Designing a nanobody against azurin

The target is azurin from Advenella: MKMKSQLVCAVLLSAAPLLGWAQSCEVTVESSDTMRYSMRSISVPKSCETFKVTLKHTGRMPKTAMGHNWVLGKSSEIDAIIKDGQKAGSEHDFLKPDDTRIIAKTALIGGGETADTTITTSNLKPGESYTFICSYPGHWSMMRGTLKLEA

The starting nanobody, numbered sequentially along its chain: QVQLQESGGGLVQAGGSLRLSCTVSGRTFSTYFMGWFRQAAGKGREFVAAMIEEDGKIYHTDSVKGRFTISKDSAKNTMYLQMNSLKPEDTAVYYCAHLGRTYDGGPTYIQYNWGQGTQVTVSS

Computed backbone of the complex, before any changes:
Amino acid sequence: MKMKSQLVCAVLLSAAPLLGWAQSCEVTVESSDTMRYSMRSISVPKSCETFKVTLKHTGRMPKTAMGHNWVLGKSSEIDAIIKDGQKAGSEHDFLKPDDTRIIAKTALIGGGETADTTITTSNLKPGESYTFICSYPGHWSMMRGTLKLEA
Amino acid sequence: QVQLQESGGGLVQAGGSLRLSCTVSGRTFSTYFMGWFRQAAGKGREFVAAMIEEDGKIYHTDSVKGRFTISKDSAKNTMYLQMNSLKPEDTAVYYCAHLGRTYDGGPTYIQYNWGQGTQVTVSS
Repeated sequence: MKMKSQLVCAVLLSAAPLLGWAQSCEVTVESSDTMRYSMRSISVPKSCETFKVTLKHTGRMPKTAMGHNWVLGKSSEIDAIIKDGQKAGSEHDFLKPDDTRIIAKTALIGGGETADTTITTSNLKPGESYTFICSYPGHWSMMRGTLKLEA
Repeated sequence: QVQLQESGGGLVQAGGSLRLSCTVSGRTFSTYFMGWFRQAAGKGREFVAAMIEEDGKIYHTDSVKGRFTISKDSAKNTMYLQMNSLKPEDTAVYYCAHLGRTYDGGPTYIQYNWGQGTQVTVSS
């Protein structure tokens, strides 16, 4: 049967195991009008030279009422980043300008918008604890999670 | 400081209705968000409905659209949540929330203010 000759195309799929070995070097994080992230933990494969985080705001509210960003720092430093960001205010997306403790950040976005950032993986240390948060006032208690570098 | 007081919670059978009230007192410099959140047992607080000053629009989470109506009475400084066709999954503590600037009026100072919550229980 000529339909069985298309099983030869399945041999081409056997080359796809190399693609199945490649860890994803990106993640999409959703945020919403419910003031939540879609995930509470992110694992960065050590094989990635860079790791891209895309933040989508799936809600409809404007940035001024329900703005979200994704901001990464060491867990030991995250409270200080938040406190200094409050002082920096809305003009600076509630982040201290040139804060060297911030490993990566997206812009603050409103409903229907998308932003991204890239982490250089060599800036992460195995065994170190990292925290991501939304810096918008009052959001970080509900909008937070952990990030780790995998072996 | 802005203070928020909810009332109107209680026990109701599925298919029934409740109206929640939120009375606002104290001074505010501006209002960005005035609305309702809810928290079911063992879950995080979630958005229900709000009035947004910037665009003049009312927003609802999808699970309550068409059943819940937010409104206000400016003369009484009171916001309402009319809840119709109630379902057991609507069972939660309902919180009134205000987001805006208060009297410490640096251009960057905004904060949420929350009421203490009112229990809504919908029995099957």

All structures and binding effects here are model predictions, so experiments could tell a different story.

Round 1. Problem: What does p.Leu99Glu, in the binder's CDR3, do to the starting design, our first parent? Solution: Predicted affinity is far lower, and the parent stays. Leu99 rests against the target's Ala65 and Tyr136, but with glutamate the model cannot place the nanobody reliably, so there are no new contacts to trust. A methyl group and an aromatic ring probably suit the compact, nonpolar shape of leucine much better than a charged side chain.

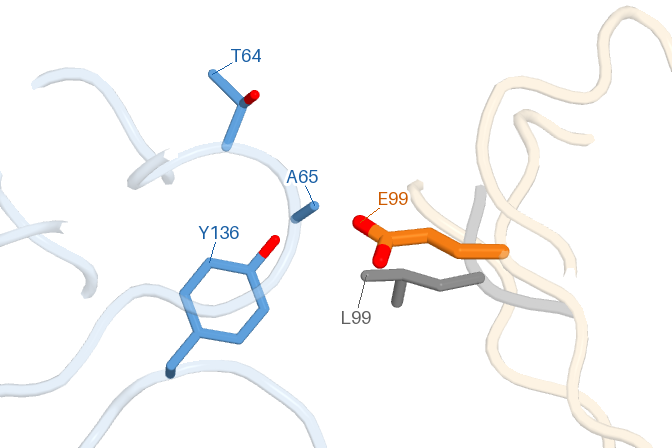
The p.Leu99Glu variant is laid onto the parent's pose near Thr64, Ala65 and Tyr136, with the old side chain gray, the new one orange and target residues blue. Each close-up shows one of several predicted models, with close polar atoms joined by dashes; only those that persist from model to model count as bonds in the text.

Round 2. Problem: How does the CDR2 replacement p.Tyr59His fare? Solution: It scores below the parent and is dropped. Histidine lies against the target's Arg60 and Met61, just as tyrosine does. However, the binder's neighboring His60 loses its backbone hydrogen bond to Arg60, while its Tyr112 picks up contact with the target's Pro137. The larger tyrosine ring may support this edge of the interface better than a smaller, more polar one.

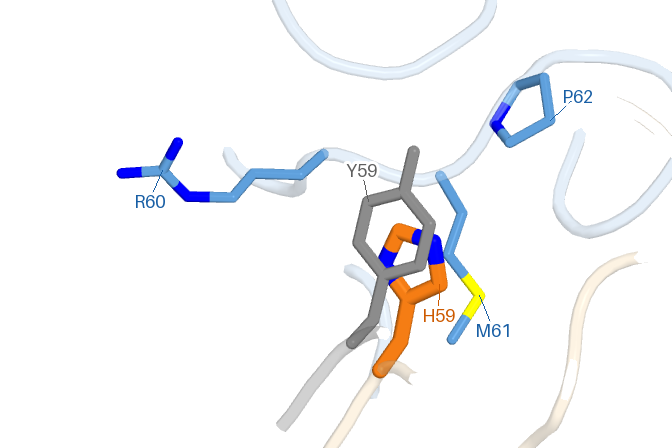
The p.Tyr59His replacement is shown with the target's Arg60, Met61 and Pro62.

Round 3. Problem: What happens with an aromatic ring in CDR3, through p.Leu99Phe? Solution: The variant scores far below the parent, which is kept. Leucine's fit against the target's Ala65 and Tyr136 again gives way to an uncertain binding pose. Phenylalanine is thoroughly hydrophobic, so avoiding charge is not enough here. The site seems to care about size and shape too.

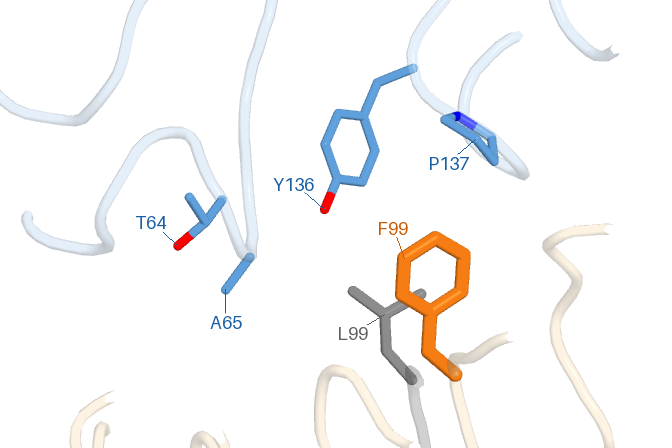
The p.Leu99Phe replacement is shown with the target's Thr64, Ala65, Tyr136 and Pro137.

Round 4. Problem: What comes of making p.Tyr32Phe and p.Phe33Met together in CDR1? Solution: Predicted affinity is higher, and the double variant becomes the parent. Tyr32 only grazes the target's Thr64, Ala65 and Tyr136, and Phe32 still grazes Thr64 and Tyr136. Phe33 sits against the target's Met61 and Met66, whereas Met33 just brushes Met61. These thinner contacts do not explain the gain, and neither replacement can be credited alone.

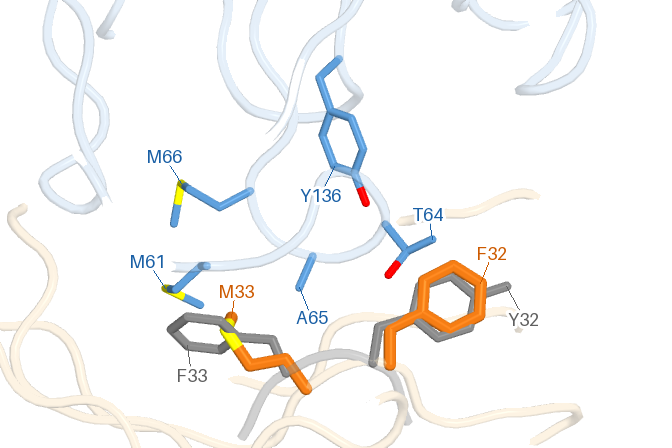
The p.Tyr32Phe and p.Phe33Met replacements are shown with the target's Met61, Thr64, Ala65, Met66 and Tyr136.

Round 5. Problem: Where does p.Ile110Ala, in CDR3, leave the design? Solution: Its predicted affinity is much lower, so the parent stands. Ile110 nestles against the target's Phe94 and Pro137, while alanine makes only glancing contact with Tyr136 and Pro137. Aromatic and proline rings offer broad nonpolar surfaces, and a lone methyl group probably cannot reach far enough to cover them.

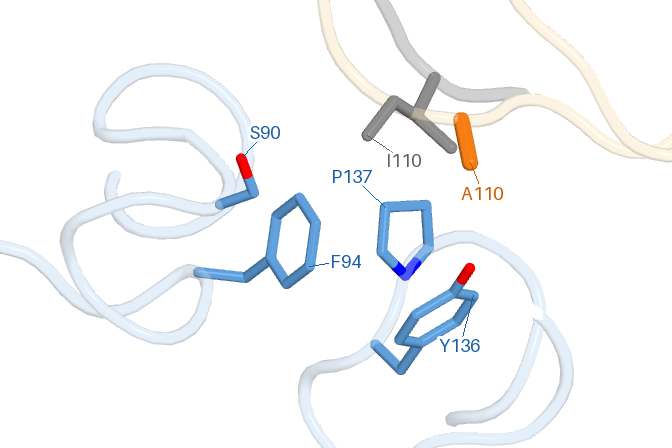
The p.Ile110Ala replacement is shown with the target's Ser90, Phe94, Tyr136 and Pro137.

Round 6. Problem: How does the design respond to p.Leu99Met in CDR3? Solution: It scores well below the parent, a large loss, and leucine stays. Methionine keeps the packing against the target's Ala65 and Tyr136, and the binder's Trp114 even gains contact with the target's Met35. The contacts alone therefore do not account for the drop. Taken with glutamate and phenylalanine, the result suggests that leucine's particular branched shape matters.

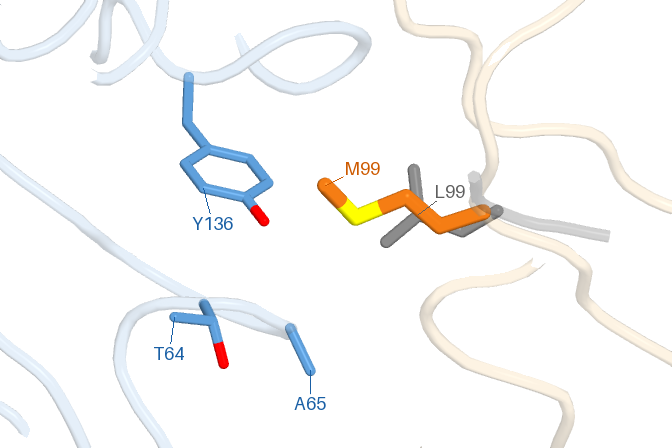
The p.Leu99Met replacement is shown with the target's Thr64, Ala65 and Tyr136.

Round 7. Problem: What is the effect of p.Phe32Ile in CDR1? Solution: The variant scores above the parent and takes its place. Where phenylalanine skims the target's Thr64 and Tyr136, isoleucine settles against Ala65. A compact aliphatic side chain may meet this small residue more easily than a flat ring does.

Other contacts rearrange too. The binder's Met33 and Ala50 now lean on the target's Met61, and its Phe47 gains a backbone hydrogen bond to Thr34. Meanwhile, the binder's Gly44 loses its backbone hydrogen bond to Arg36, and its Ile52 loses packing with Met61 and Ala65. The benefit may come partly from this wider adjustment.

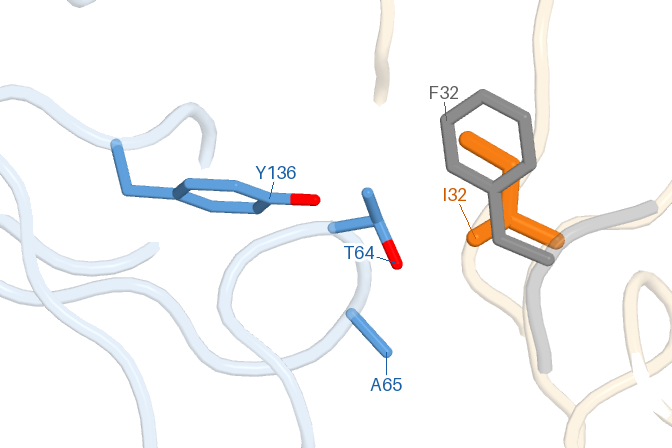
The p.Phe32Ile replacement is shown with the target's Thr64, Ala65 and Tyr136.

Round 8. Problem: What follows when p.Tyr112Phe removes a hydroxyl group from CDR3? Solution: Predicted affinity is higher, making this the new parent. Tyr112 touches the target's Met35 and His139 and forms a hydrogen bond to the backbone of Ala65. Phe112 gives up that bond and the His139 contact, lying against Met35 and Gly138 instead. A buried hydroxyl has to repay the cost of leaving water, and this one may not, so a plain ring could be the better match.

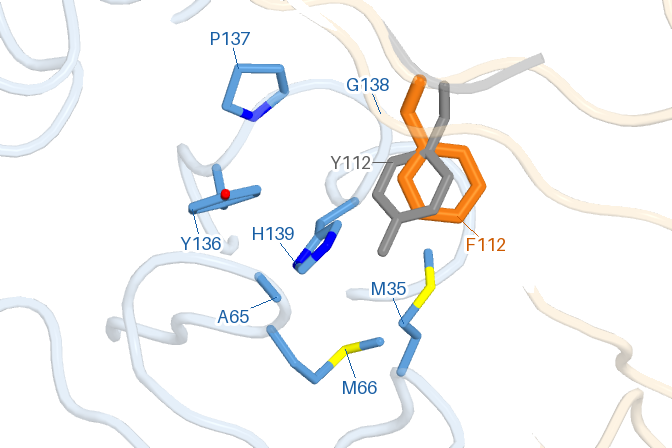
The p.Tyr112Phe replacement is shown with the target's Met35, Ala65, Met66 and Tyr136 through His139.

Round 9. Problem: How does p.Glu54Tyr, in CDR2, compare with the parent? Solution: The two score about the same, and the parent is retained. Glu54 forms a hydrogen bond with the target's Thr64, while tyrosine finds no lasting contact. That bond seems to contribute little, perhaps because water can satisfy both partners just as well.

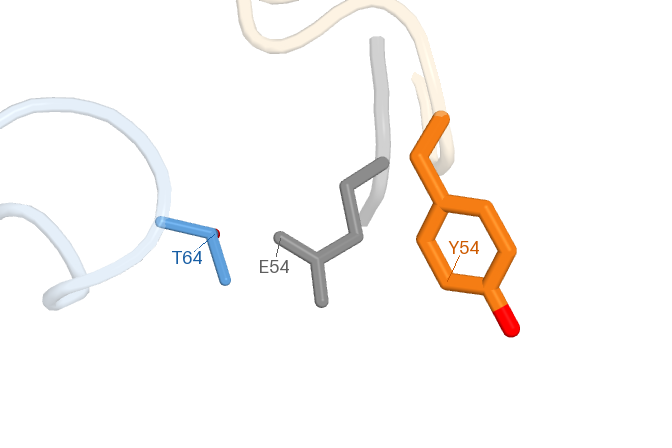
The p.Glu54Tyr replacement is shown with the target's Thr64.

Round 10. Problem: What does the CDR3 replacement p.Gln111Thr bring? Solution: Predicted affinity is essentially unchanged, so Gln111 stays. Neither glutamine nor threonine engages the target consistently. Although the binder's Ile110 and Phe112 both sit in the interface, the side chain between them appears to play little part in it.

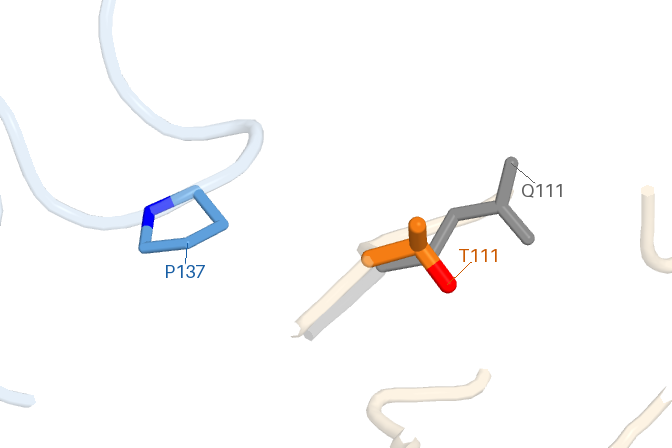
The p.Gln111Thr replacement is shown with the target's Pro137.

Round 11. Problem: What happens when p.Tyr59Asp puts an acid in CDR2? Solution: The variant scores far below the parent and is set aside. Tyr59 spreads across the target's Arg60, Met61 and Pro62. Aspartate trades that packing for a salt bridge with Arg60, but it also presses against the target's Asp33, which shares its negative charge. Lost ring surface, probably compounded by repulsion, seems to outweigh the new ion pair.

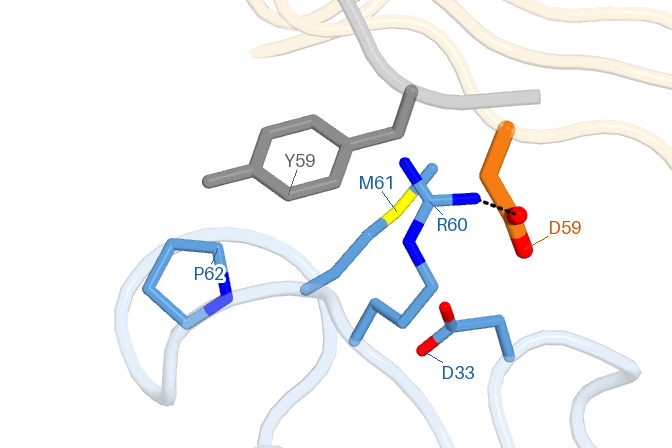
The p.Tyr59Asp replacement is shown with the target's Asp33, Arg60, Met61 and Pro62.

Round 12. Problem: How does p.Ile52Leu, a swap of isomers in CDR2, turn out? Solution: It scores roughly level with the parent, which carries on. In the current parent, Ile52 contacts the target's Ala65, and leucine reaches both Ala65 and Pro62. The two side chains match in size and nonpolar character, and either seems adequate here. The added contact brings no clear predicted benefit.

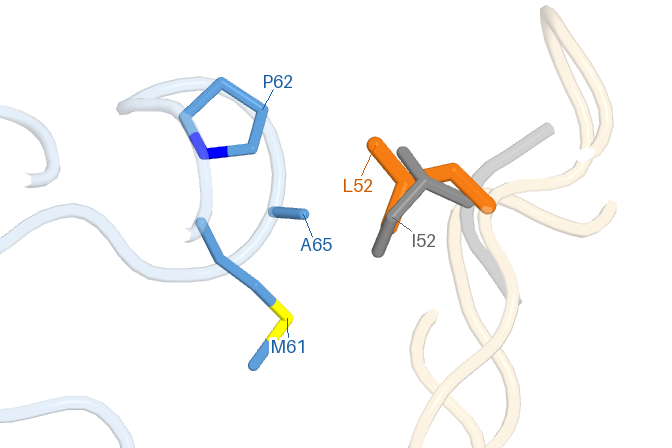
The p.Ile52Leu replacement is shown with the target's Met61, Pro62 and Ala65.

Round 13. Problem: What do p.Ile32Tyr in CDR1 and p.Tyr59Glu in CDR2 do together? Solution: Predicted affinity is much lower, and neither is carried forward. The nanobody shifts on the target. Ile32 sits against Ala65, but Tyr32 lands on Met35 and Met66 and forms a hydrogen bond to His139. Position 59 leaves Arg60, Met61 and Pro62, with glutamate lying against Thr64 and Ala65 and hydrogen bonding to Thr64.

The framework also loses its hold, as the binder's Phe37 and Phe47 part from the target's Thr34 and its Arg45 loses a backbone hydrogen bond to Arg36. The new contacts apparently cannot make up for the old arrangement. Earlier rounds cast doubt on both replacements, but this one cannot separate their effects.

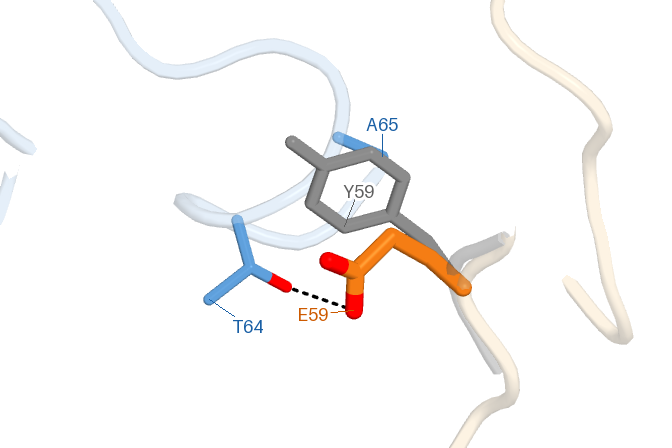
The p.Tyr59Glu replacement is shown with the target's Thr64 and Ala65, with the old binder laid onto the new pose.

Round 14. Problem: What is the result of pairing p.Asp55Asn in CDR2 with p.Phe112Tyr in CDR3? Solution: The pair scores below the parent, so Asp55 and Phe112 remain. Asp55 only brushes the target's Pro62, and asparagine has no stable contact. Tyr112 keeps phenylalanine's packing with the target's Met35 and Gly138, and it regains the His139 contact and the hydrogen bond to the Ala65 backbone. The decline agrees with the preference for phenylalanine in round 8, though Asn55 may also contribute.

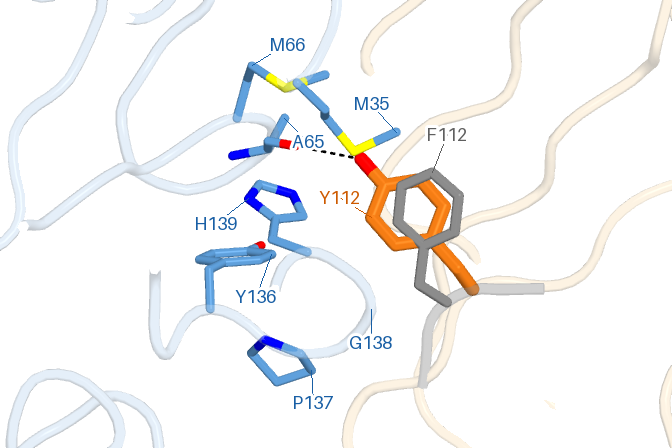
The p.Phe112Tyr replacement is shown with the target's Met35, Ala65, Met66 and Tyr136 through His139.

Round 15. Problem: How does the design take p.Tyr109Ala in CDR3? Solution: There is no real change in predicted affinity, and the parent is kept. Tyr109 makes only faint contact with Gln86, in a helix of the target, and alanine makes none that persists. Unlike the binder's neighboring Ile110, this large side chain seems to cover too little of the target to be missed.

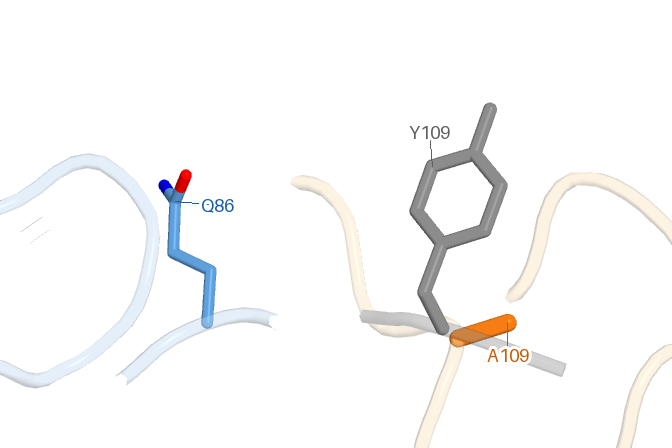
The p.Tyr109Ala replacement is shown with the target's Gln86.

Round 16. Problem: What does shortening a CDR2 acid with p.Glu54Asp do? Solution: The variant scores about even with the parent, and Glu54 stays. Aspartate keeps the charge but loses glutamate's hydrogen bond to the target's Thr64, with no steady contact in its place. As with tyrosine in round 9, the bond appears dispensable.

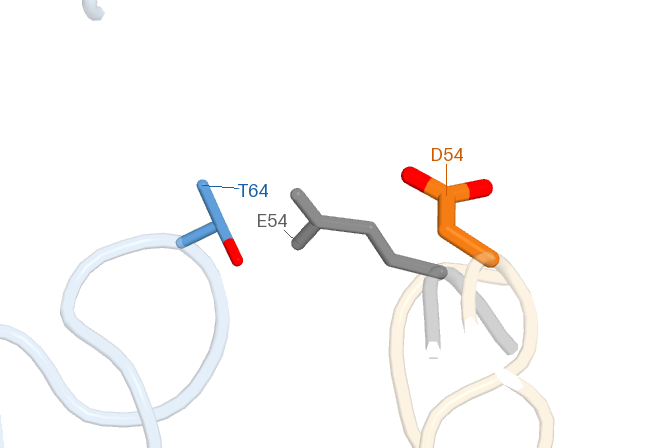
The p.Glu54Asp replacement is shown with the target's Thr64.

The best design is the parent from round 8, which carries p.Tyr32Ile, p.Phe33Met and p.Tyr112Phe. Its predicted affinity is far higher than the starting nanobody's, and its interface is modelled with confidence.

The final sequence: QVQLQESGGGLVQAGGSLRLSCTVSGRTFSTIMMGWFRQAAGKGREFVAAMIEEDGKIYHTDSVKGRFTISKDSAKNTMYLQMNSLKPEDTAVYYCAHLGRTYDGGPTYIQFNWGQGTQVTVSS

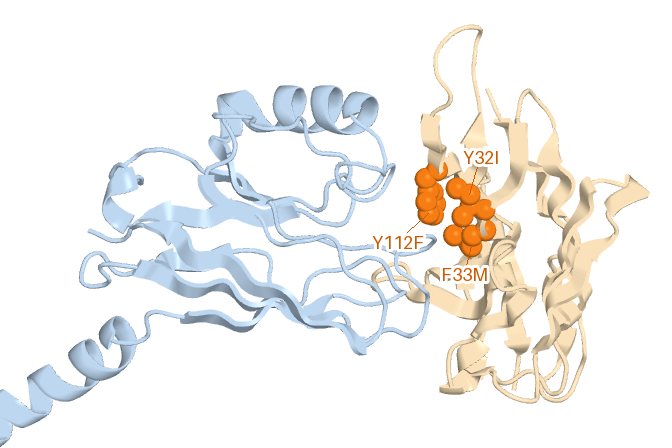
The whole final complex is shown with the target pale blue, the binder pale orange and the side chains that differ from the start as orange spheres.

So what does this azurin want from a binder? The predictions favor well-fitted nonpolar side chains against its loops. In CDR3, that means Leu99 on the target's Ala65 and Tyr136, a substantial hydrophobic residue like Ile110 on Phe94 and Pro137, and Phe112 on Met35 and Gly138. In CDR1, they favor compact Ile32 against Ala65, alongside Met33, whose own contribution is never isolated. In CDR2, they favor the broad ring of Tyr59 across Arg60, Met61 and Pro62, with isoleucine or leucine at position 52.

The framework supplies further contacts, though no round changes these residues. The binder's Phe37, Phe47 and Trp114 together cover the target's Asp33, Thr34, Met35 and Met61. Its Arg45, Phe47 and His60 make backbone hydrogen bonds to the target's Arg36, Thr34 and Arg60, respectively, and its Asp62 forms a salt bridge with Arg60.

Binder positions 54, 109 and 111 tolerate the replacements tried. The predictions argue against replacing Leu99, even with methionine or phenylalanine, shrinking Ile110 to alanine, putting histidine or an acid at position 59, and restoring the hydroxyl at position 112. On this surface, they reward nonpolar fit more consistently than an extra hydrogen bond or salt bridge.